Mutating a nanobody against a hydrogenase formation chaperone

The target was a chaperone of the HypC/HybG/HupF family, small proteins that help assemble nickel-iron hydrogenases. Its binding site was a largely hydrophobic surface of strands and loops.

The target sequence, possibly one domain of the protein: MCLAVPSKIVEIDGYMATVDVMGLRKQVSLMLLPEEPKIGEYVLVHAGFAINKMEPAEAEEALKIFEKIFREMEEQEKNWQTEA

The starting nanobody, numbered sequentially along the chain: QVQLVESGGGSAQPGGSLRLSCAVSGSLDGIAVVGWFRQAPGKQRELVARIIKSNGDTNYADSVKGRFTISRDNGWNTVYLQSNSLKPEDSAVYYCNVNKTDLERDSFYNYWGQGTQVTVSS

Folding the sequences together gives this model.
Amino acid sequence: MCLAVPSKIVEIDGYMATVDVMGLRKQVSLMLLPEEPKIGEYVLVHAGFAINKMEPAEAEEALKIFEKIFREMEEQEKNWQTEA
Amino acid sequence: QVQLVESGGGSAQPGGSLRLSCAVSGSLDGIAVVGWFRQAPGKQRELVARIIKSNGDTNYADSVKGRFTISRDNGWNTVYLQSNSLKPEDSAVYYCNVNKTDLERDSFYNYWGQGTQVTVSS
């Protein structure tokens, strides 16, 4: 399963960008995109690359789903540590 | 590891041509995109052209469209930049760049060559 998480561009430096995913920042390569994105736009990130631009409404809805998944994964990890 | 060695730079007259080569050695697995960058004195390094390994799609800076062509051999052991109709503003050190993906860590590696000088007479 390939995890592609919607990420907001907060800084651009040529072919590199800093993206924000729920408060976490990381650098991604823009070299796979056909056109340069703008600060404030959302992109799908996979394997350190921005692969698609994403509309804001779609990105916000998808992030709510990912937040719910991550919360459930944290509950599973907590239960595993308690059982051990 | 990937090692990149540029060659083919030199002097040219306006309107002339140069063909730059980037020899790519080491592990080619995971190479996602190969690019040519250039940097003139006092300026920031800029992307000139890039080619996506999986589908061969190319893209060019507006300043070189129609004059420069990025290509590669069948094995991706050499990537080329055919630079035609050269102008004095094309003078720069040209760098080959490779981005390799690391799907396991959701990350990428960024490799650079040492650069080759292109000088176009005023």

The target's strands contributed Met16, Lys26, Ser29, His46 and Phe49, and its loops Tyr15, Met31 through Pro34, Ala47 and Gly48. Every structure and every shift in binding described here was computed, with no experimental check. Each trial mutated the template, meaning the best nanobody so far. Mutated residues always belonged to the nanobody, and the partners they touched to the target.

The first trial was Asn99Gln + Thr101Glu + Ser107Asp, all in CDR3. Asn99 hydrogen-bonded to Ser29 and Thr101 to the Ala47 backbone, and both rested against Phe49. Ser107 grazed Ala47 and Gly48. The modelled interaction became much stronger, and this became the template. Gln99 kept both partners and also reached Met31, while Glu101 traded its hydrogen bond for packing against Ala47. Longer side chains may have covered the hydrophobic surface better, though no single mutation could be credited.

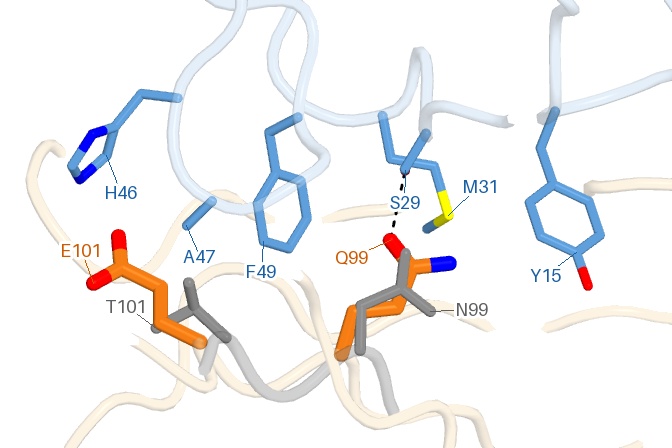
Asn99Gln + Thr101Glu, with old side chains gray, new ones orange, and target residues including Ser29, Met31 and Phe49 blue. In every panel, a dashed line is a polar contact in that particular model; a bond that most other predictions lack is treated as absent in the text.

Next came Glu101Phe + Asp107Ser. Glu101 lay against Ala47 and Phe49, and Asp107 brushed Ala47 and Gly48. The pair weakened the modelled interaction. Phe101 added a contact with Leu32, but the nanobody's Asn110 lost a hydrogen bond to Tyr15. The extra hydrophobic contact perhaps failed to make up for removing two negative charges.

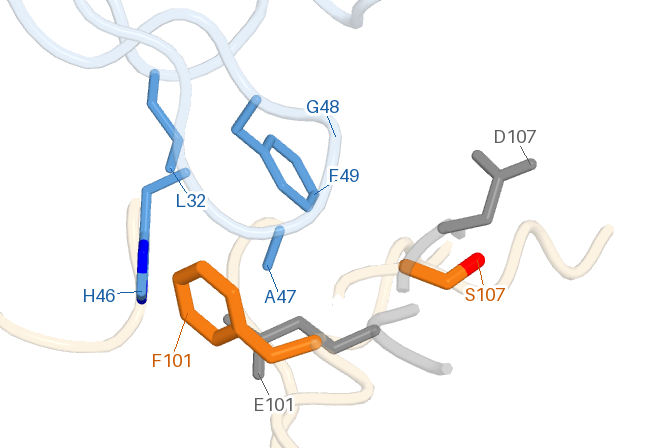
Glu101Phe + Asp107Ser beside the target's Leu32, Ala47, Gly48 and Phe49.

Ile52Met + Leu103Ala changed a CDR2 residue resting on Leu32 and a CDR3 residue skimming His46 and Ala47. The modelled interaction came out weaker. Met52 still met Leu32, and Ala103 kept only a faint touch on Ala47. Such small contact changes explained little, although flexible methionine may cost more to hold in place.

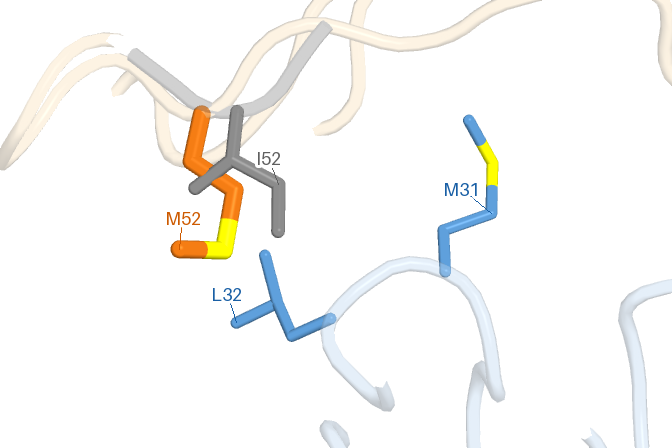
Ile52Met with the target's Met31 and Leu32.

The fourth trial combined Gly35Pro + Ile52Arg + Asp107Asn. Gly35, in CDR1, just reached Met31, Ile52 sat on Leu32, and Asp107 lay lightly beside Ala47 and Gly48. The result was a much weaker modelled interaction. Pro35 pressed against Met31 and Arg52 still met Leu32, but the nanobody's Asn59 lost its bond to the Pro34 backbone, and its Asn110 and Trp112 both left Tyr15. Those scattered losses suggested that the whole binder had shifted.

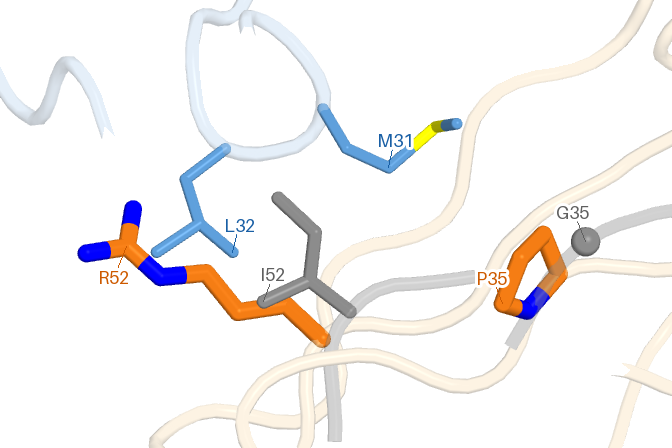
Gly35Pro + Ile52Arg near the target's Met31 and Leu32.

Arg50Gln + Asn97Tyr + Glu101Ser followed. Arg50, in CDR2, hydrogen-bonded to the backbone of Met31 and Leu33 and leaned on Met31. Asn97, in CDR3, grazed Met31, and Glu101 covered Ala47 and Phe49. The modelled interaction weakened sharply. No reliable binding arrangement emerged, so new contacts could not be read. Glutamine, shorter and uncharged, probably could not reproduce arginine's backbone bonds.

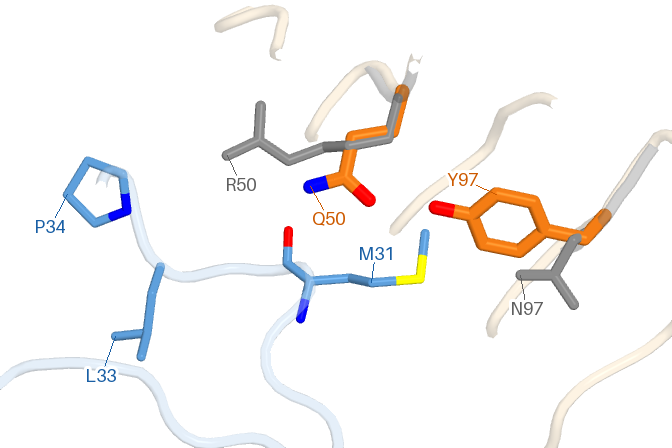
Arg50Gln + Asn97Tyr, overlaid on the template's pose, with the target's Met31, Leu33 and Pro34.

In Arg50Phe + Asp106Gln, the same arginine changed along with CDR3's Asp106, which made a salt bridge and a backbone hydrogen bond with Lys26 and also bonded to the Ala47 backbone. The modelled interaction was far weaker, and the nanobody's placement uncertain. A phenyl ring cannot donate arginine's hydrogen bonds and glutamine cannot form a salt bridge, so either loss might have mattered.

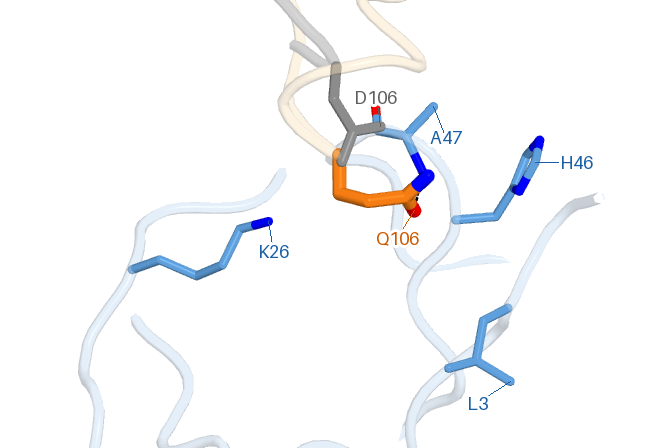
Asp106Gln with the target's Lys26, His46 and Ala47.

The seventh trial, Val33Pro + Arg50Leu + Asp106Glu, altered those two polar contacts together with CDR1's Val33, which nestled against Met31 and Leu32. It left the modelled interaction much weaker, without a dependable structure. Keeping the negative charge at position 106 was not enough here. Leucine's inability to replace the arginine bonds, or strain from proline, could have been responsible.

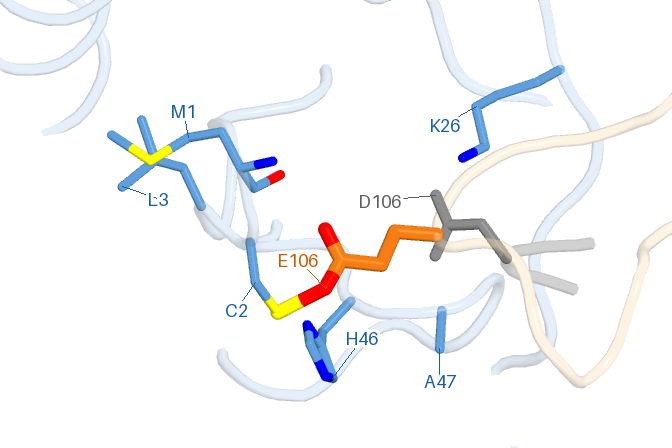
Asp106Glu among target residues including Leu3, Lys26 and Ala47.

Tyr109Asp + Asn110Ser lay late in CDR3. Tyr109 had no lasting contact with the target, while Asn110 hydrogen-bonded to Tyr15. The modelled interaction grew stronger, and both mutations entered the template. Neither new residue held a steady contact, so the contacts did not explain the gain. The bond to Tyr15 was evidently dispensable in this combination.

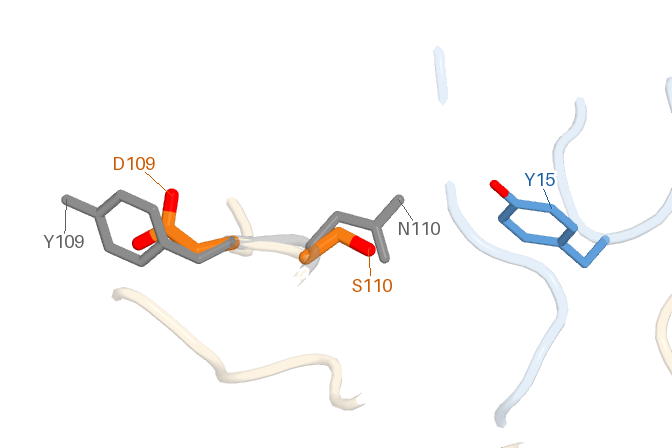
Tyr109Asp + Asn110Ser with the target's Tyr15.

On that template came Val34Phe + Asn97Arg. Val34, in CDR1, had no regular partner, and Asn97 only brushed Met31. A weaker modelled interaction resulted. Phe34 found no partner either, Arg97 lay against Tyr15, and the nanobody's Gln99 lost contact with Met31. The bulky ring may have disturbed the nanobody's own packing, or a positive charge may have suited these hydrophobic surroundings poorly.

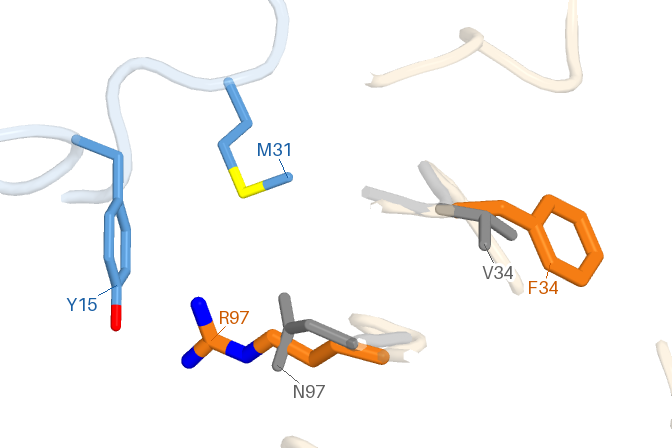
Val34Phe + Asn97Arg with the target's Tyr15 and Met31.

The tenth trial was Asn97Leu + Phe108Leu. Asn97 had its light touch on Met31, while CDR3's Phe108 spread over Met16, Ser29, Gly48 and Phe49 and shared a backbone-to-backbone hydrogen bond with Ala47. This strengthened the modelled interaction, and the pair was carried forward. Leu97 settled against Tyr15. Leu108 gave up Met16 but kept the rest, and the nanobody's Gln99 let go of Met31. An uncharged, oily neighbour plausibly suited the Tyr15 ring, though the two mutations were never separated.

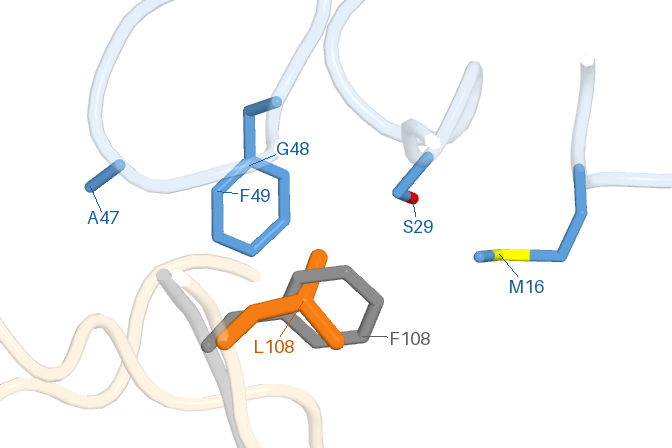
Phe108Leu with the target's Met16, Ser29, Ala47, Gly48 and Phe49.

Leu97Arg + Leu103Gly then replaced the leucine on Tyr15 and the one skimming His46 and Ala47. The modelled interaction turned far weaker, and no trustworthy complex was predicted. This fitted the idea that position 97 disfavored a positive charge, but glycine could also have loosened CDR3.

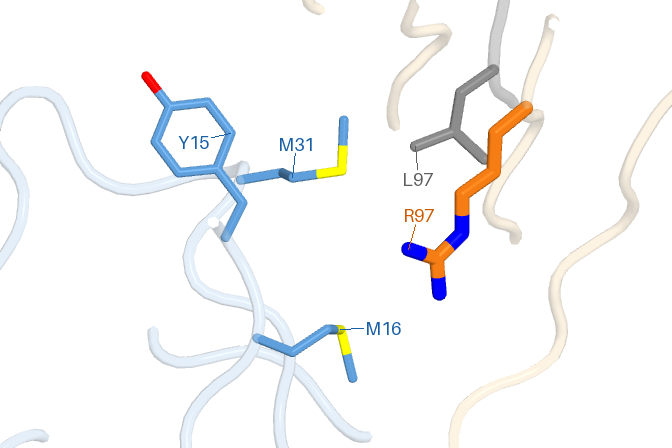
Leu97Arg near the target's Tyr15, Met16 and Met31.

Glu101Pro + Asp107Ser changed the glutamate lying on Ala47 and Phe49 and the aspartate grazing Ala47 and Gly48. With these, the modelled interaction got weaker. Pro101 retained only Phe49, Ser107 kept the faint contacts, and the nanobody's Leu108 lost its backbone bond to Ala47. Proline may have bent the loop away, and two negative charges were again removed.

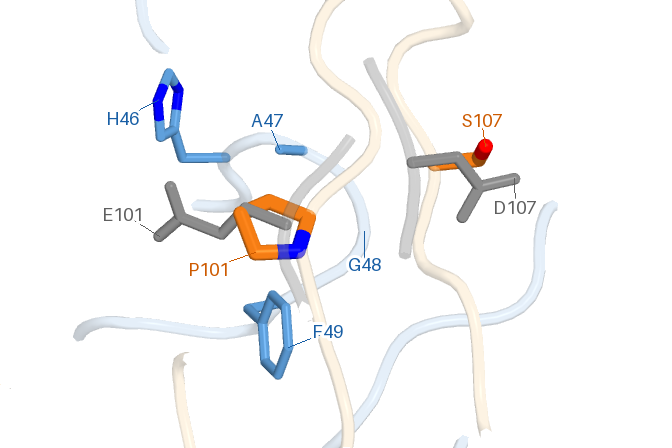
Glu101Pro + Asp107Ser beside the target's His46 through Phe49.

The thirteenth trial was Glu101Pro + Leu103Pro + Leu108Pro. All three original residues touched the stretch from His46 to Phe49, with Leu108 also reaching Ser29. The modelled interaction weakened greatly. Pro108, which has no backbone amide hydrogen, lost the Ala47 bond, and the Ser29 contact went too. Pro101 left Ala47, and the nanobody's Asp106 no longer bonded to it. The prolines probably prevented CDR3 from matching the target's backbone.

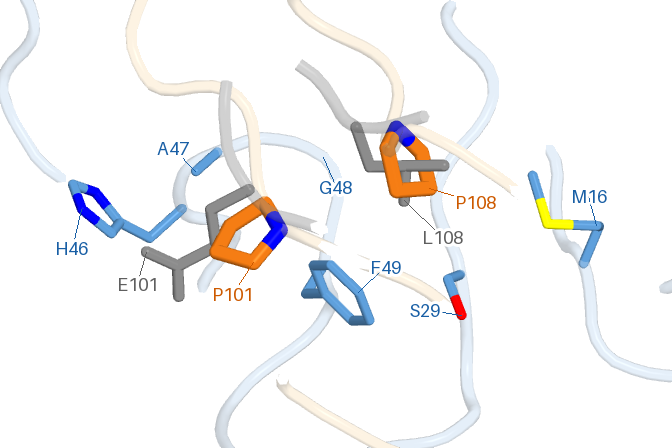
Glu101Pro + Leu108Pro with the target's Ser29, Ala47, Gly48 and Phe49.

Gly35Arg + Gln99Val involved the glycine close to Met31 and the glutamine that bonded to Ser29 and rested on Phe49. The modelled interaction was much weaker, with no clear docking position. Valine's side chain could not have kept the Ser29 bond, and arginine may have been too large for the glycine's space.

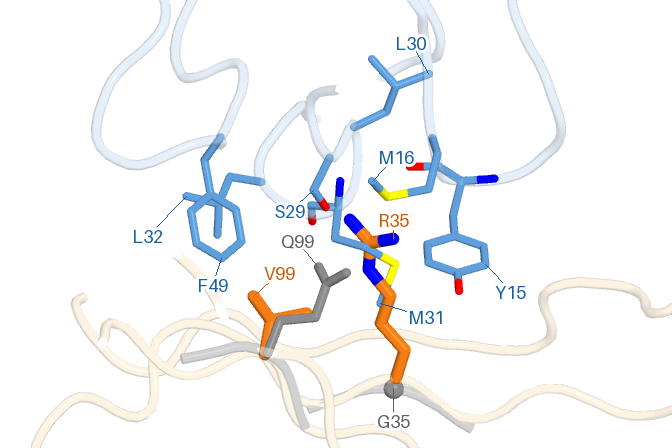
Gly35Arg + Gln99Val, overlaid on the template's pose, with the target's Ser29, Met31 and Phe49.

Val33Gly + Gln99Ser altered the valine against Met31 and Leu32 and that same glutamine on Ser29 and Phe49. Together they made the modelled interaction far weaker and left the complex unresolved. Glycine offered no side chain for packing, and serine, although polar, was probably too short to stand in for glutamine.

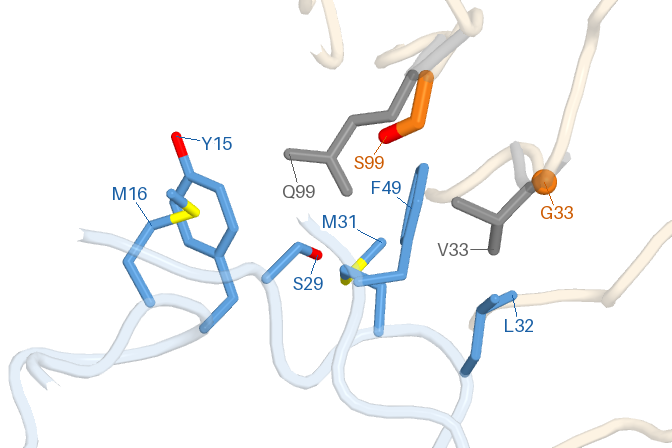
Val33Gly + Gln99Ser, superimposed on the template's pose, with the target's Ser29, Met31, Leu32 and Phe49.

Gly35Ile + Arg50Phe changed the glycine grazing Met31 and the arginine bonded to the Met31 and Leu33 backbone. The modelled interaction became much weaker, and the nanobody could not be placed with confidence. Crowding near Met31 and loss of the backbone bonds were both plausible causes.

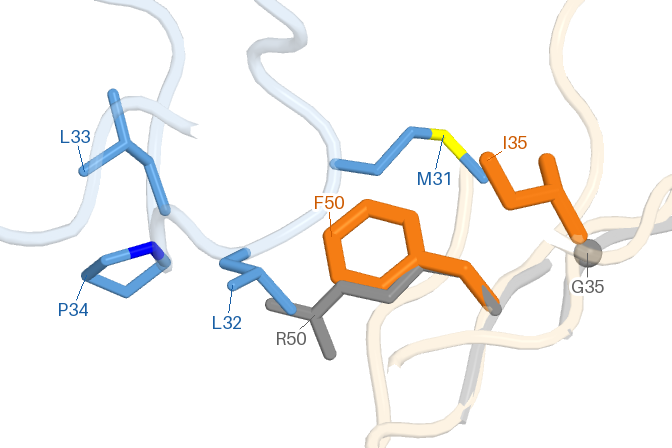
Gly35Ile + Arg50Phe, laid onto the template's pose, with the target's Met31 through Pro34.

The best design was therefore the one from the tenth trial, carrying Asn97Leu + Asn99Gln + Thr101Glu + Ser107Asp + Phe108Leu + Tyr109Asp + Asn110Ser. Its modelled interaction was much stronger than the starting nanobody's, and its interface was predicted with confidence.

Its sequence: QVQLVESGGGSAQPGGSLRLSCAVSGSLDGIAVVGWFRQAPGKQRELVARIIKSNGDTNYADSVKGRFTISRDNGWNTVYLQSNSLKPEDSAVYYCLVQKEDLERDDLDSYWGQGTQVTVSS

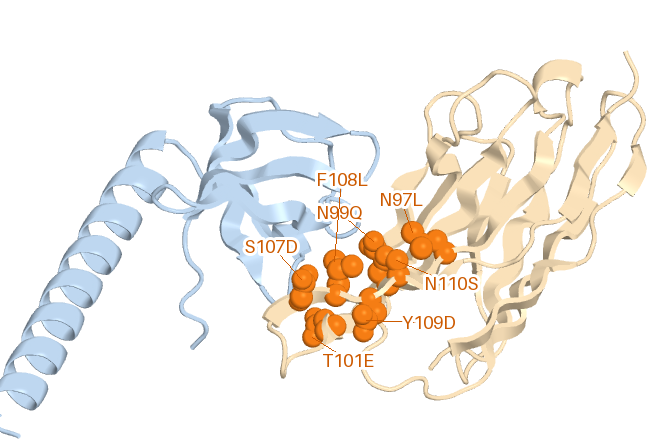
The whole final complex, with the target pale blue, the nanobody pale orange, and side chains that differ from the start as orange spheres.

The predictions favored a binder that covered the target's hydrophobic residues while hydrogen-bonding to the backbone beside them. The nanobody's Val33, Phe37, Leu47 and Ile52 surrounded Met31 and Leu32, its Phe37, Leu97 and Trp112 met Tyr15, and its Ala32, Gln99, Glu101 and Leu108 gathered around Phe49. The favored polar contacts ran from the nanobody's Arg50 and Asn59 to the backbone of the Met31 to Pro34 loop, from its Gln99 to Ser29, and from its Asp106 and the backbone of Leu108 to Ala47.

The predictions also leaned toward an acidic CDR3, glycine at position 35 and leucine at 97. They went against designs that replaced Arg50, put arginine at 97, swapped Gln99 for valine or serine, or introduced prolines into the contacting loops. Because mutations always came in groups, each of these preferences remained an inference.